# Designing a nanobody against an arsenate reductase family protein

The target is an arsenate reductase family protein: MYDFYEYPKCSTCRKAKATLDNLDIDYKAIDIKLNPPTAEQFEKWFEEVPVKKFFNTSGLVYREMGLKDKLADLNEHEAAELLASNGMLVKRPLMVKDNKIVLIGFKEEAYQALAQ

The starting nanobody, numbered sequentially along its chain: DVQLVESGGGLVQAGGSLRLSCAASGFTFITLLMYWGRQAPGKGREWVSGINLITGHIAYASSVKGRFTISRDNAKNTLYLQMNNLKPEDTALYYCVKWVLILGGGGLSYSLVDYWGQGTQVTVSS

Structure prediction before any mutation:
């Protein structure tokens, strides 16, 4: 069973959720704004996935904080704490299983592969 | 405009204790993170312990967990590090770091800025 981190008002997340339902994949939906992943979870995921992939670089919060100019200067502890502090900074949707990152963002082909 | 001044370092025997302080002054709009780092001679910087001011989360590096305690006094705008059961490998320059958002001109943009103290030396003799 997957943890599916979403922002319910996001159209991309709604498409991803509908895709999971059509594929009959079991998941628990988690509102990323209300319940973002913890700093400890991000630090674990950083072992396998570049820090930058987790930032919602097209998002308003990312731009308003001026993060583009500082992202390369963040160490992993700083990045994890920032992502945990504001779920709107986090790239969504996220697919997580057994506390391992499976997918970041939505690509229909990648979601379809989960059913195989 | 933000100034960080560390104090409380010194020479101490192994097994001893020290309490570090980081006094912060100046105006900030939004403080996001405050933490202690250290740098031993000939080594890179090591993150030691931090407080997330948005979430309240407190974390420790595995090398100091159970021995060090981070805390903050909001009234004095001061960050503390209580260091117990000190070991020779804890010898380092200890510094505090503060990450803040500063409102830019026009009120519609921010700058994410990091401020660093000069550090206070901790030397643990065996």
């Amino acid at each position: 069973m997957y943890d599916f981190y979403e922002y319910p008002k996001c159209s991309t997340c709604r498409k991803a959720k509908a895709t999971l339902d059509n594929l009959d994949i079991d998941y628990k939906a988690i509102d990323i704004k209300l319940n973002p992943p913890t700093a400890e979870q991000f630090e674990k995921w950083f072992e396998e996935v570049p820090v930058k992939k987790f930032f919602n670089t097209s998002g308003l919060v990312y731009r308003e904080m001026g993060l583009k100019d500082k992202l390369a200067d963040l160490n992993e502890h700083e990045a994890a704490e920032l992502l945990a502090s504001n779920g709107m900074l986090v790239k969504r949707p996220l697919m997580v299983k057994d506390n391992k990152i499976v997918l970041i963002g939505f690509k229909e082909e990648a979601y379809q592969a989960l059913a195989q | 405009d933000v100034q960080l001044v560390e104090s409380g370092g010194g020479l101490v025997q192994a097994g001893g204790s020290l309490r570090l302080s980081c006094a912060a002054s100046g105006f900030t709009f939004i403080t996001l993170l405050m933490y202690w780092g250290r740098q031993a001679p000939g080594k890179g910087r090591e993150w030691v312990s931090g407080i997330n001011l948005i979430t309240g989360h407190i974390a420790y590096a595995s090398s100091v967990k159970g021995r060090f305690t981070i805390s903050r006094d909001n009234a004095k705008n001061t960050l503390y590090l209580q260091m117990n059961n000190l070991k020779p490998e804890d010898t380092a320059l200890y510094y505090c770091v503060k990450w803040v958002l500063i409102l830019g001109g026009g009120g519609l943009s921010y700058s994410l800025v990091d401020y660093w103290g000069q550090g206070t030396q901790v030397t643990v003799s065996s």

All structures and binding outcomes here are predictions, with no experimental measurements behind them.

## T55A

Q: What happens when Thr55, in the binder's CDR2 loop, becomes alanine?

A: Predicted affinity falls. Thr55 rests against the target's Ser85, whereas the smaller alanine only grazes that residue and neighbouring Ala84. The binder's His57 also loses its hydrogen bond and packing with target Glu40, so threonine may help position this stretch of the loop. The starting design is kept.

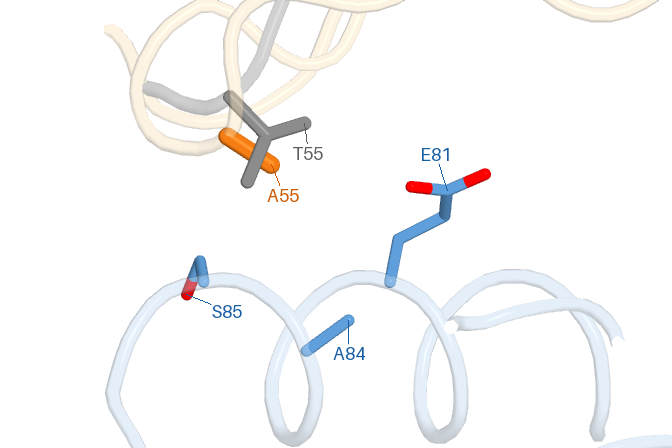
T55A beside target Glu81, Ala84 and Ser85, with the old side chain in gray, the new one in orange and the target's residues in blue. Here and below, any dashes link polar atoms that lie close in one sampled model; the text counts only contacts that most of the models share.

## L101R

Q: How does arginine fare in place of Leu101 in the binder's CDR3?

A: Predicted affinity falls sharply. Leu101 lies against the target's Met65, and with arginine there is no reliable model of the complex. A long, charged side chain probably makes a poor partner for the nonpolar methionine. Leucine stays.

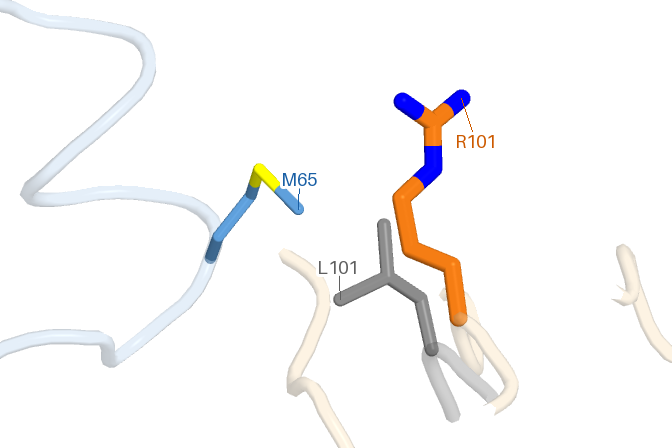
L101R next to the target's Met65.

## Y35N/Y110G

Q: Two binder tyrosines change, Tyr35 in CDR1 to asparagine and Tyr110 in CDR3 to glycine. What follows?

A: Predicted affinity rises, making this the best design so far. Asn35 keeps a hydrogen bond to target Glu78 but gives up the ring's packing. Gly110 only brushes target Glu64 and Met65, where Tyr110 had packing and a backbone hydrogen bond with Glu64. Elsewhere, binder Trp99 gains contact with target Asp73, and binder Leu112 loses contact with target Lys70. These changes do not readily explain the gain, and neither replacement can be credited alone. Both carry forward.

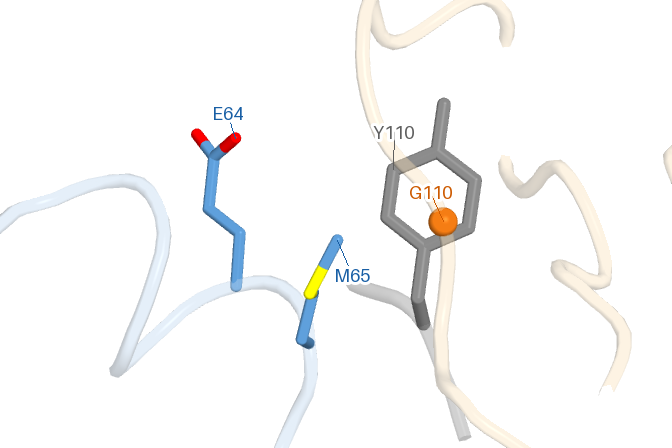
Y110G with target Glu64 and Met65.

## H57A/L101V/S109N/S111D

Q: What if the binder takes alanine at 57 in CDR2, with valine at 101, asparagine at 109 and aspartate at 111 in CDR3?

A: Predicted affinity falls far below that of the best design so far, and no dependable binding arrangement emerges. Alanine cannot make His57's hydrogen bonds to target Glu40 and Glu81, and valine has less reach toward target Met65. Both serines lay at the edge of target Glu64, which might repel an aspartate. Any of these could contribute, and none is kept.

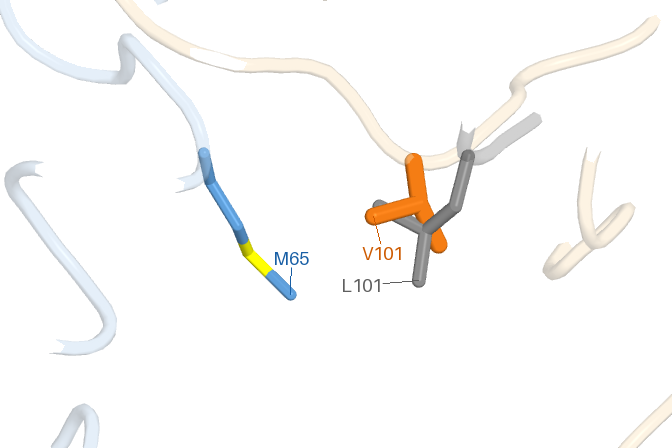
L101V near target Met65, with the variant laid onto the earlier design's pose.

## L33H/N52H/S109K/G110R

Q: What comes of histidines at binder positions 33 and 52, plus lysine at 109 and arginine at 110?

A: There is a large fall in predicted affinity, and the binder's placement becomes uncertain. Leu33 had nestled against target Glu78, Glu81 and Leu82, while Asn52 hydrogen-bonded to both the backbone and side chain of that Glu81. Histidine rings may fit neither spot. Positive charges near target Glu64 look attractive on paper, but they do not rescue this combination, which is discarded.

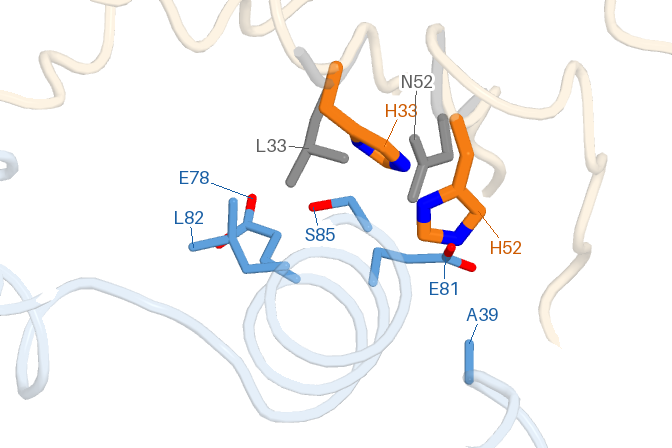
L33H/N52H overlaid on the earlier design's pose, among target Glu78, Glu81, Leu82 and Ser85.

## N35Y/S109V

Q: What is the effect of returning binder position 35 to tyrosine while changing Ser109 to valine?

A: Predicted affinity falls. Tyr35 keeps the hydrogen bond to target Glu78 and adds packing, and Val109 sits more firmly against target Glu64 than serine did. However, binder Trp99 loses its contact with target Asp73. Added contact at the replaced positions evidently does not guarantee a gain, and this pair alone cannot show which replacement is responsible. Y35N/Y110G remains the best design so far.

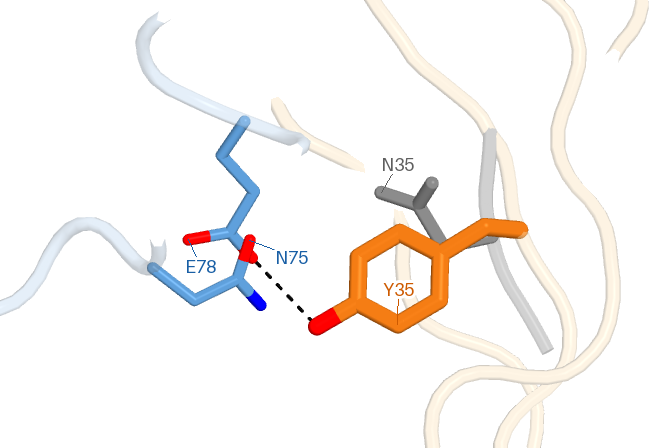
N35Y beside target Asn75 and Glu78.

## I54H/T55M/W99H/L101V

Q: How does the binder respond to histidine at 54, methionine at 55, histidine at 99 and valine at 101?

A: Its predicted affinity falls steeply, leaving no trustworthy bound structure. Trp99 had spread across target Lys70, Asp73, Leu74 and Glu78 and hydrogen-bonded to the last, a surface that histidine's smaller ring is unlikely to cover. The other replacements alter the side chains that met target Ser85 and Met65, so the cause may be shared. All are dropped.

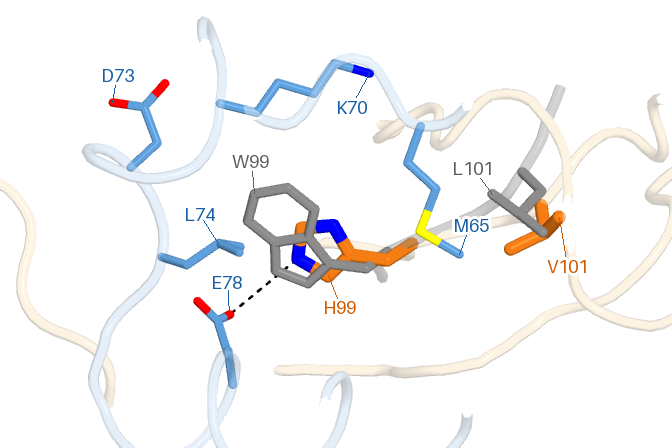
W99H/L101V with target Met65, Lys70, Asp73, Leu74 and Glu78.

## S109D/L112A

Q: Within the binder's CDR3, Ser109 becomes aspartate and Leu112 becomes alanine. Which way does the prediction move?

A: Predicted affinity falls a long way, and the complex cannot be modelled with confidence. Leu112 had leaned on target Met65 and Leu67, with a backbone hydrogen bond to Met65. Alanine removes most of that nonpolar side chain, while Asp109 brings a negative charge near target Glu64. Either could be costly, and the pair is set aside.

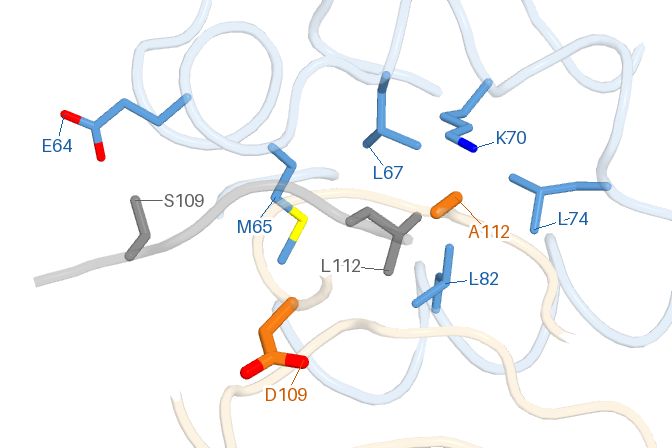
S109D/L112A placed on the earlier design's pose, near target Glu64, Met65, Leu67 and Lys70.

## L33G/N52K/S109T/D114G

Q: What results from glycines at binder positions 33 and 114, lysine at 52 and threonine at 109?

A: Predicted affinity falls heavily, with no clear bound position. The glycines remove Leu33's packing around target Glu78, Glu81 and Leu82, and Asp114's salt bridge to target Lys70. Lysine complements target Glu81 in charge but probably cannot copy Asn52's hydrogen-bond geometry. Threonine replaces a serine that made little contact. The effects cannot be separated, and nothing carries forward.

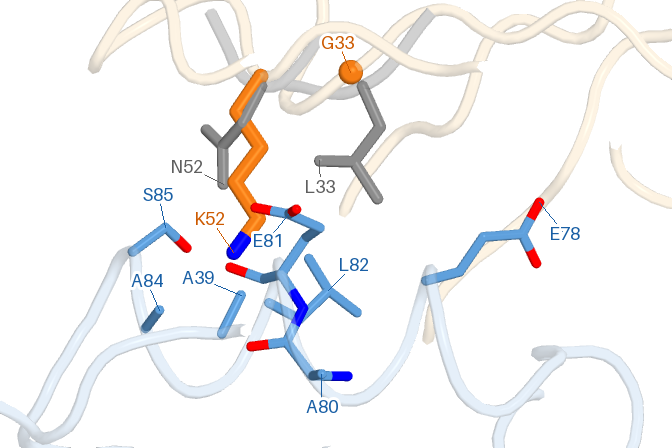
L33G/N52K superposed on the earlier design's pose, with target Glu78, Glu81, Leu82 and Ser85.

## S109V

Q: What does valine do at binder position 109 when it is the only replacement?

A: Predicted affinity rises. Serine scarcely reached target Glu64, but valine fits against target Val61, Glu64 and Met65, and its backbone hydrogen-bonds to Glu64. A branched, nonpolar side chain seems to suit this patch, even though binder Leu33 loses contact with target Leu82. S109V joins the best design so far. Since N35Y/S109V differs only at position 35, tyrosine appears to be the liability in that particular sequence.

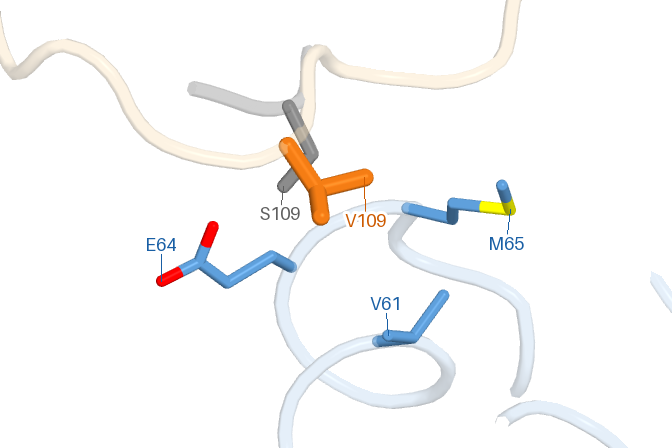
S109V with target Val61, Glu64 and Met65.

## N52S/L101F

Q: Suppose the binder's Asn52 becomes serine and its Leu101 becomes phenylalanine. What then?

A: Predicted affinity falls sharply, and the modelled complex is too uncertain to interpret. Serine may be too short to reach both the backbone and side chain of target Glu81. Phenylalanine stays nonpolar, but its rigid ring may sit less well than leucine against target Met65. Neither is tested alone, and neither is retained.

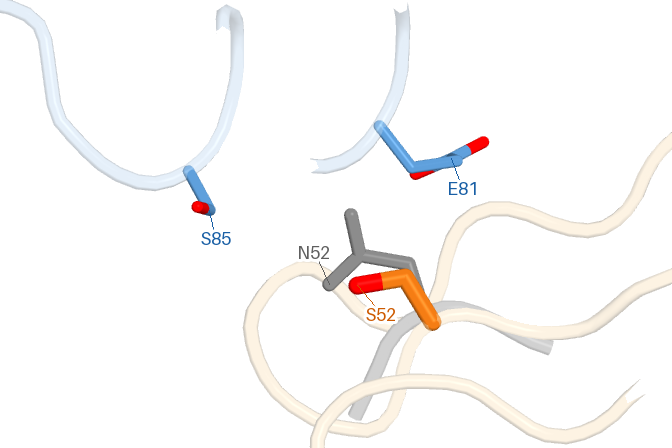
N52S near target Glu81 and Ser85.

## S111N

Q: How does asparagine compare with Ser111 in the binder's CDR3?

A: With asparagine, predicted affinity falls. Both residues make only glancing contact with target Glu64 and Met65, so the contacts do not explain the difference. Serine stays.

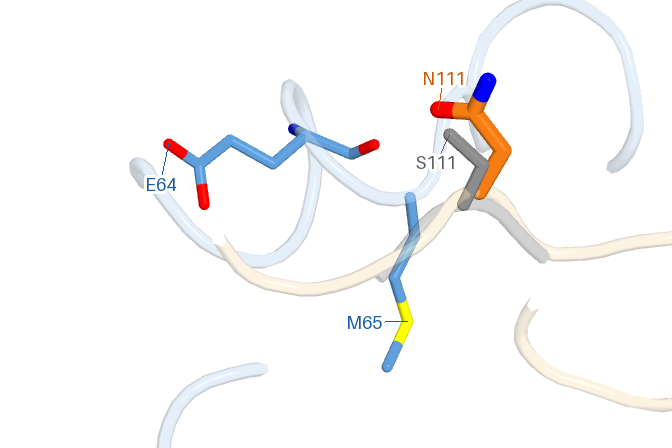
S111N alongside target Glu64 and Met65.

## N52Y

Q: What happens when tyrosine alone replaces the binder's Asn52?

A: Predicted affinity falls greatly, and no convincing docked arrangement remains. This variant isolates position 52, where asparagine's compact amide hydrogen-bonded to the backbone and side chain of target Glu81. Together with the variants carrying histidine, lysine or serine here, it suggests a need for a particular length and hydrogen-bond geometry. Asn52 is kept.

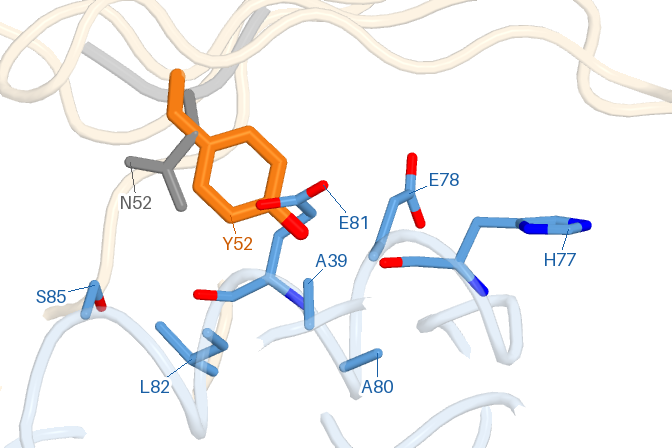
N52Y laid onto the earlier design's pose, with target Ala39, His77, Glu78, Glu81 and Ser85.

## L108V/L112P

Q: Two leucines in the binder's CDR3 change, 108 to valine and 112 to proline. What is the outcome?

A: A steep fall in predicted affinity follows, with the binding mode unresolved. Leu108 only skimmed target Glu64, but Leu112 packed against target Met65 and Leu67 and shared a backbone hydrogen bond with Met65. Proline has no backbone NH and restricts the loop's shape, making it the likelier culprit, though this is unproven. Both leucines stay.

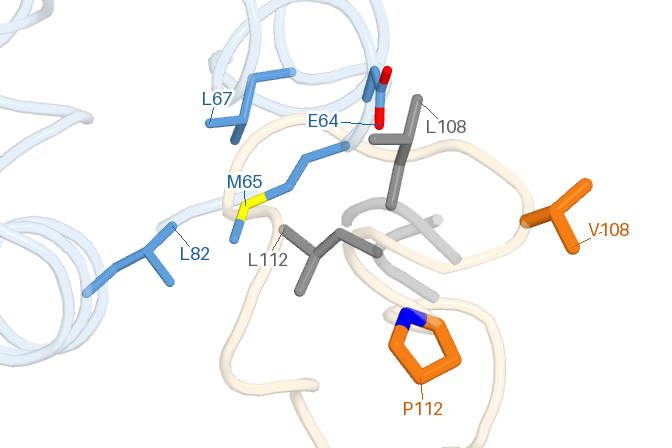
L108V/L112P overlaid on the earlier design's pose, beside target Glu64, Met65, Leu67 and Leu82.

## L33I

Q: What is the effect of exchanging the binder's Leu33 for its isomer, isoleucine?

A: Predicted affinity falls. In the best design so far, leucine contacts target Glu78 and Glu81. Isoleucine keeps Glu81 but trades Glu78 for target Leu82. The side chains are equal in size, so the position of the branch probably matters. Leucine is retained.

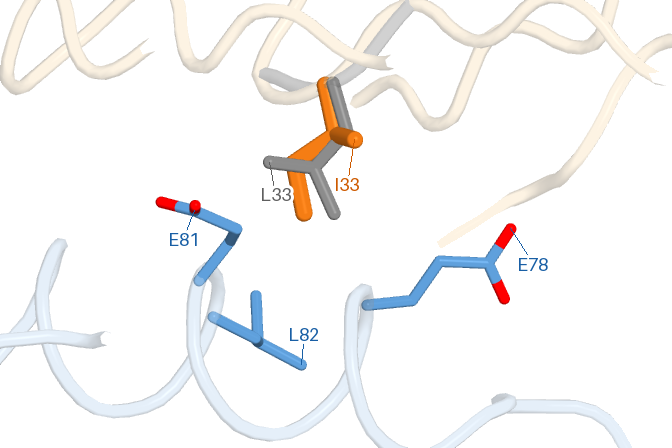
L33I with target Glu78, Glu81 and Leu82.

## I54E/H57F

Q: In the binder's CDR2, what do glutamate at 54 and phenylalanine at 57 bring?

A: Predicted affinity falls by a wide margin, and the binder cannot be placed reliably. Phenylalanine lacks the ring nitrogens that let His57 hydrogen-bond to target Glu40 and Glu81. Glutamate replaces an isoleucine that rested on target Ser85 and adds negative charge near those acids. Both are plausible causes, and the pair is discarded.

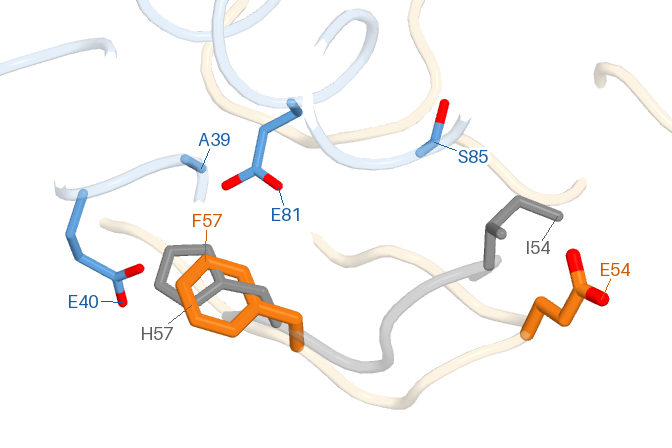
I54E/H57F set on the earlier design's pose, with target Ala39, Glu40, Glu81 and Ser85.

## S111Y/L112G

Q: What if the binder's Ser111 becomes tyrosine and its neighbour Leu112 becomes glycine?

A: Predicted affinity falls sharply, without a credible model of the bound state. Glycine leaves no side chain to meet target Met65 and Leu67, and a large ring at the lightly engaged position 111 does not compensate. Every variant lacking Leu112 fares this way, which suggests that it matters, although each carries a second replacement. The best design so far is unchanged.

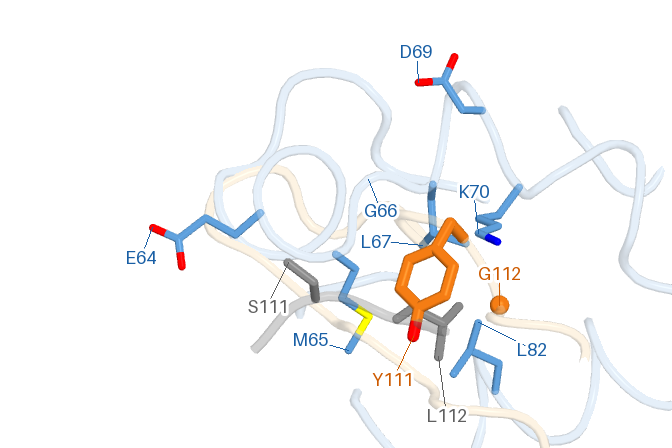
S111Y/L112G superposed on the earlier design's pose, near target Glu64, Met65, Leu67, Lys70 and Leu82.

## L32I/N35Y/I102G/S111P

Q: How does the binder fare with isoleucine at 32 and tyrosine at 35 in CDR1, plus glycine at 102 and proline at 111 in CDR3?

A: Predicted affinity rises, and all four replacements are kept. Ile32 settles against target Leu82, which Leu32 hardly reached. Tyr35 keeps the hydrogen bond to target Glu78, packs against it and adds a hydrogen bond to target Asn75. Position 102 has no steady target contact before or after, and Pro111, like serine, only grazes target Glu64 and Met65.

Elsewhere, binder Leu108 gains packing with target Leu60, and binder Leu112 with target Lys70 and Leu82. The binder's Asn52 and His57 lose packing with target Glu81 but keep their hydrogen bonds, and its Trp99 loses target Asp73. Glycine and proline may reshape CDR3, which could explain why Tyr35 is accommodated here, but no single replacement can claim the gain.

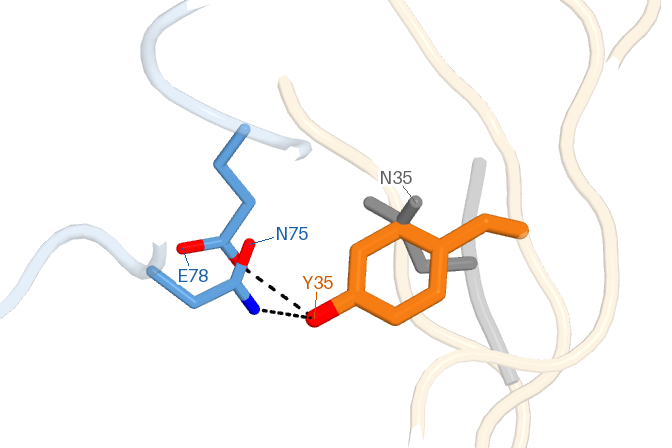
N35Y with the target's Asn75 and Glu78.

## The resulting design

The best design overall carries L32I/I102G/S109V/Y110G/S111P, with position 35 back at its original tyrosine. Its predicted affinity is far above that of the starting design, and its interface is modelled with confidence.

Its sequence: DVQLVESGGGLVQAGGSLRLSCAASGFTFITILMYWGRQAPGKGREWVSGINLITGHIAYASSVKGRFTISRDNAKNTLYLQMNNLKPEDTALYYCVKWVLGLGGGGLVGPLVDYWGQGTQVTVSS

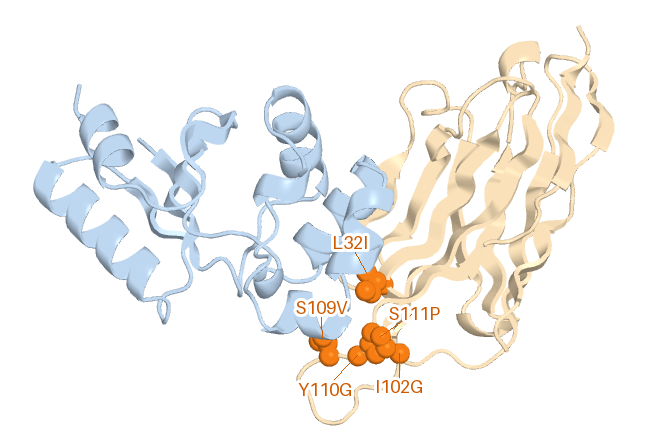
The whole final complex, with the target in pale blue, the binder in pale orange and the side chains that differ from the start as orange spheres.

## What this target wants from a binder

Around the target's Glu40, Glu78 and Glu81, the predictions favor well-placed hydrogen-bonding groups: the binder's Asn52, His57 and Trp99, with asparagine or tyrosine at 35 depending on the surrounding sequence. The binder's Ile32, Leu33, Ile54 and Thr55 pack along the target helix from Glu78 to Ser85. Its framework Trp47 meets target His77, and its Asp114 pairs with target Lys70.

Around the target's Leu60, Val61, Met65 and Leu67, they favor aliphatic side chains: binder Leu101, Leu108, Val109 and Leu112, supported by backbone hydrogen bonds. Across the interface, single replacements give the most direct support for Leu33, Asn52, Thr55, Leu101 and Val109.

The predictions argue against arginine at binder position 101 and tyrosine at 52, and less strongly against isoleucine at 33, alanine at 55 and asparagine at 111. Replacing the binder's His57, Trp99, Leu112 or Asp114, or adding acids near the target's glutamates, also looks risky, though that evidence comes only from combined replacements.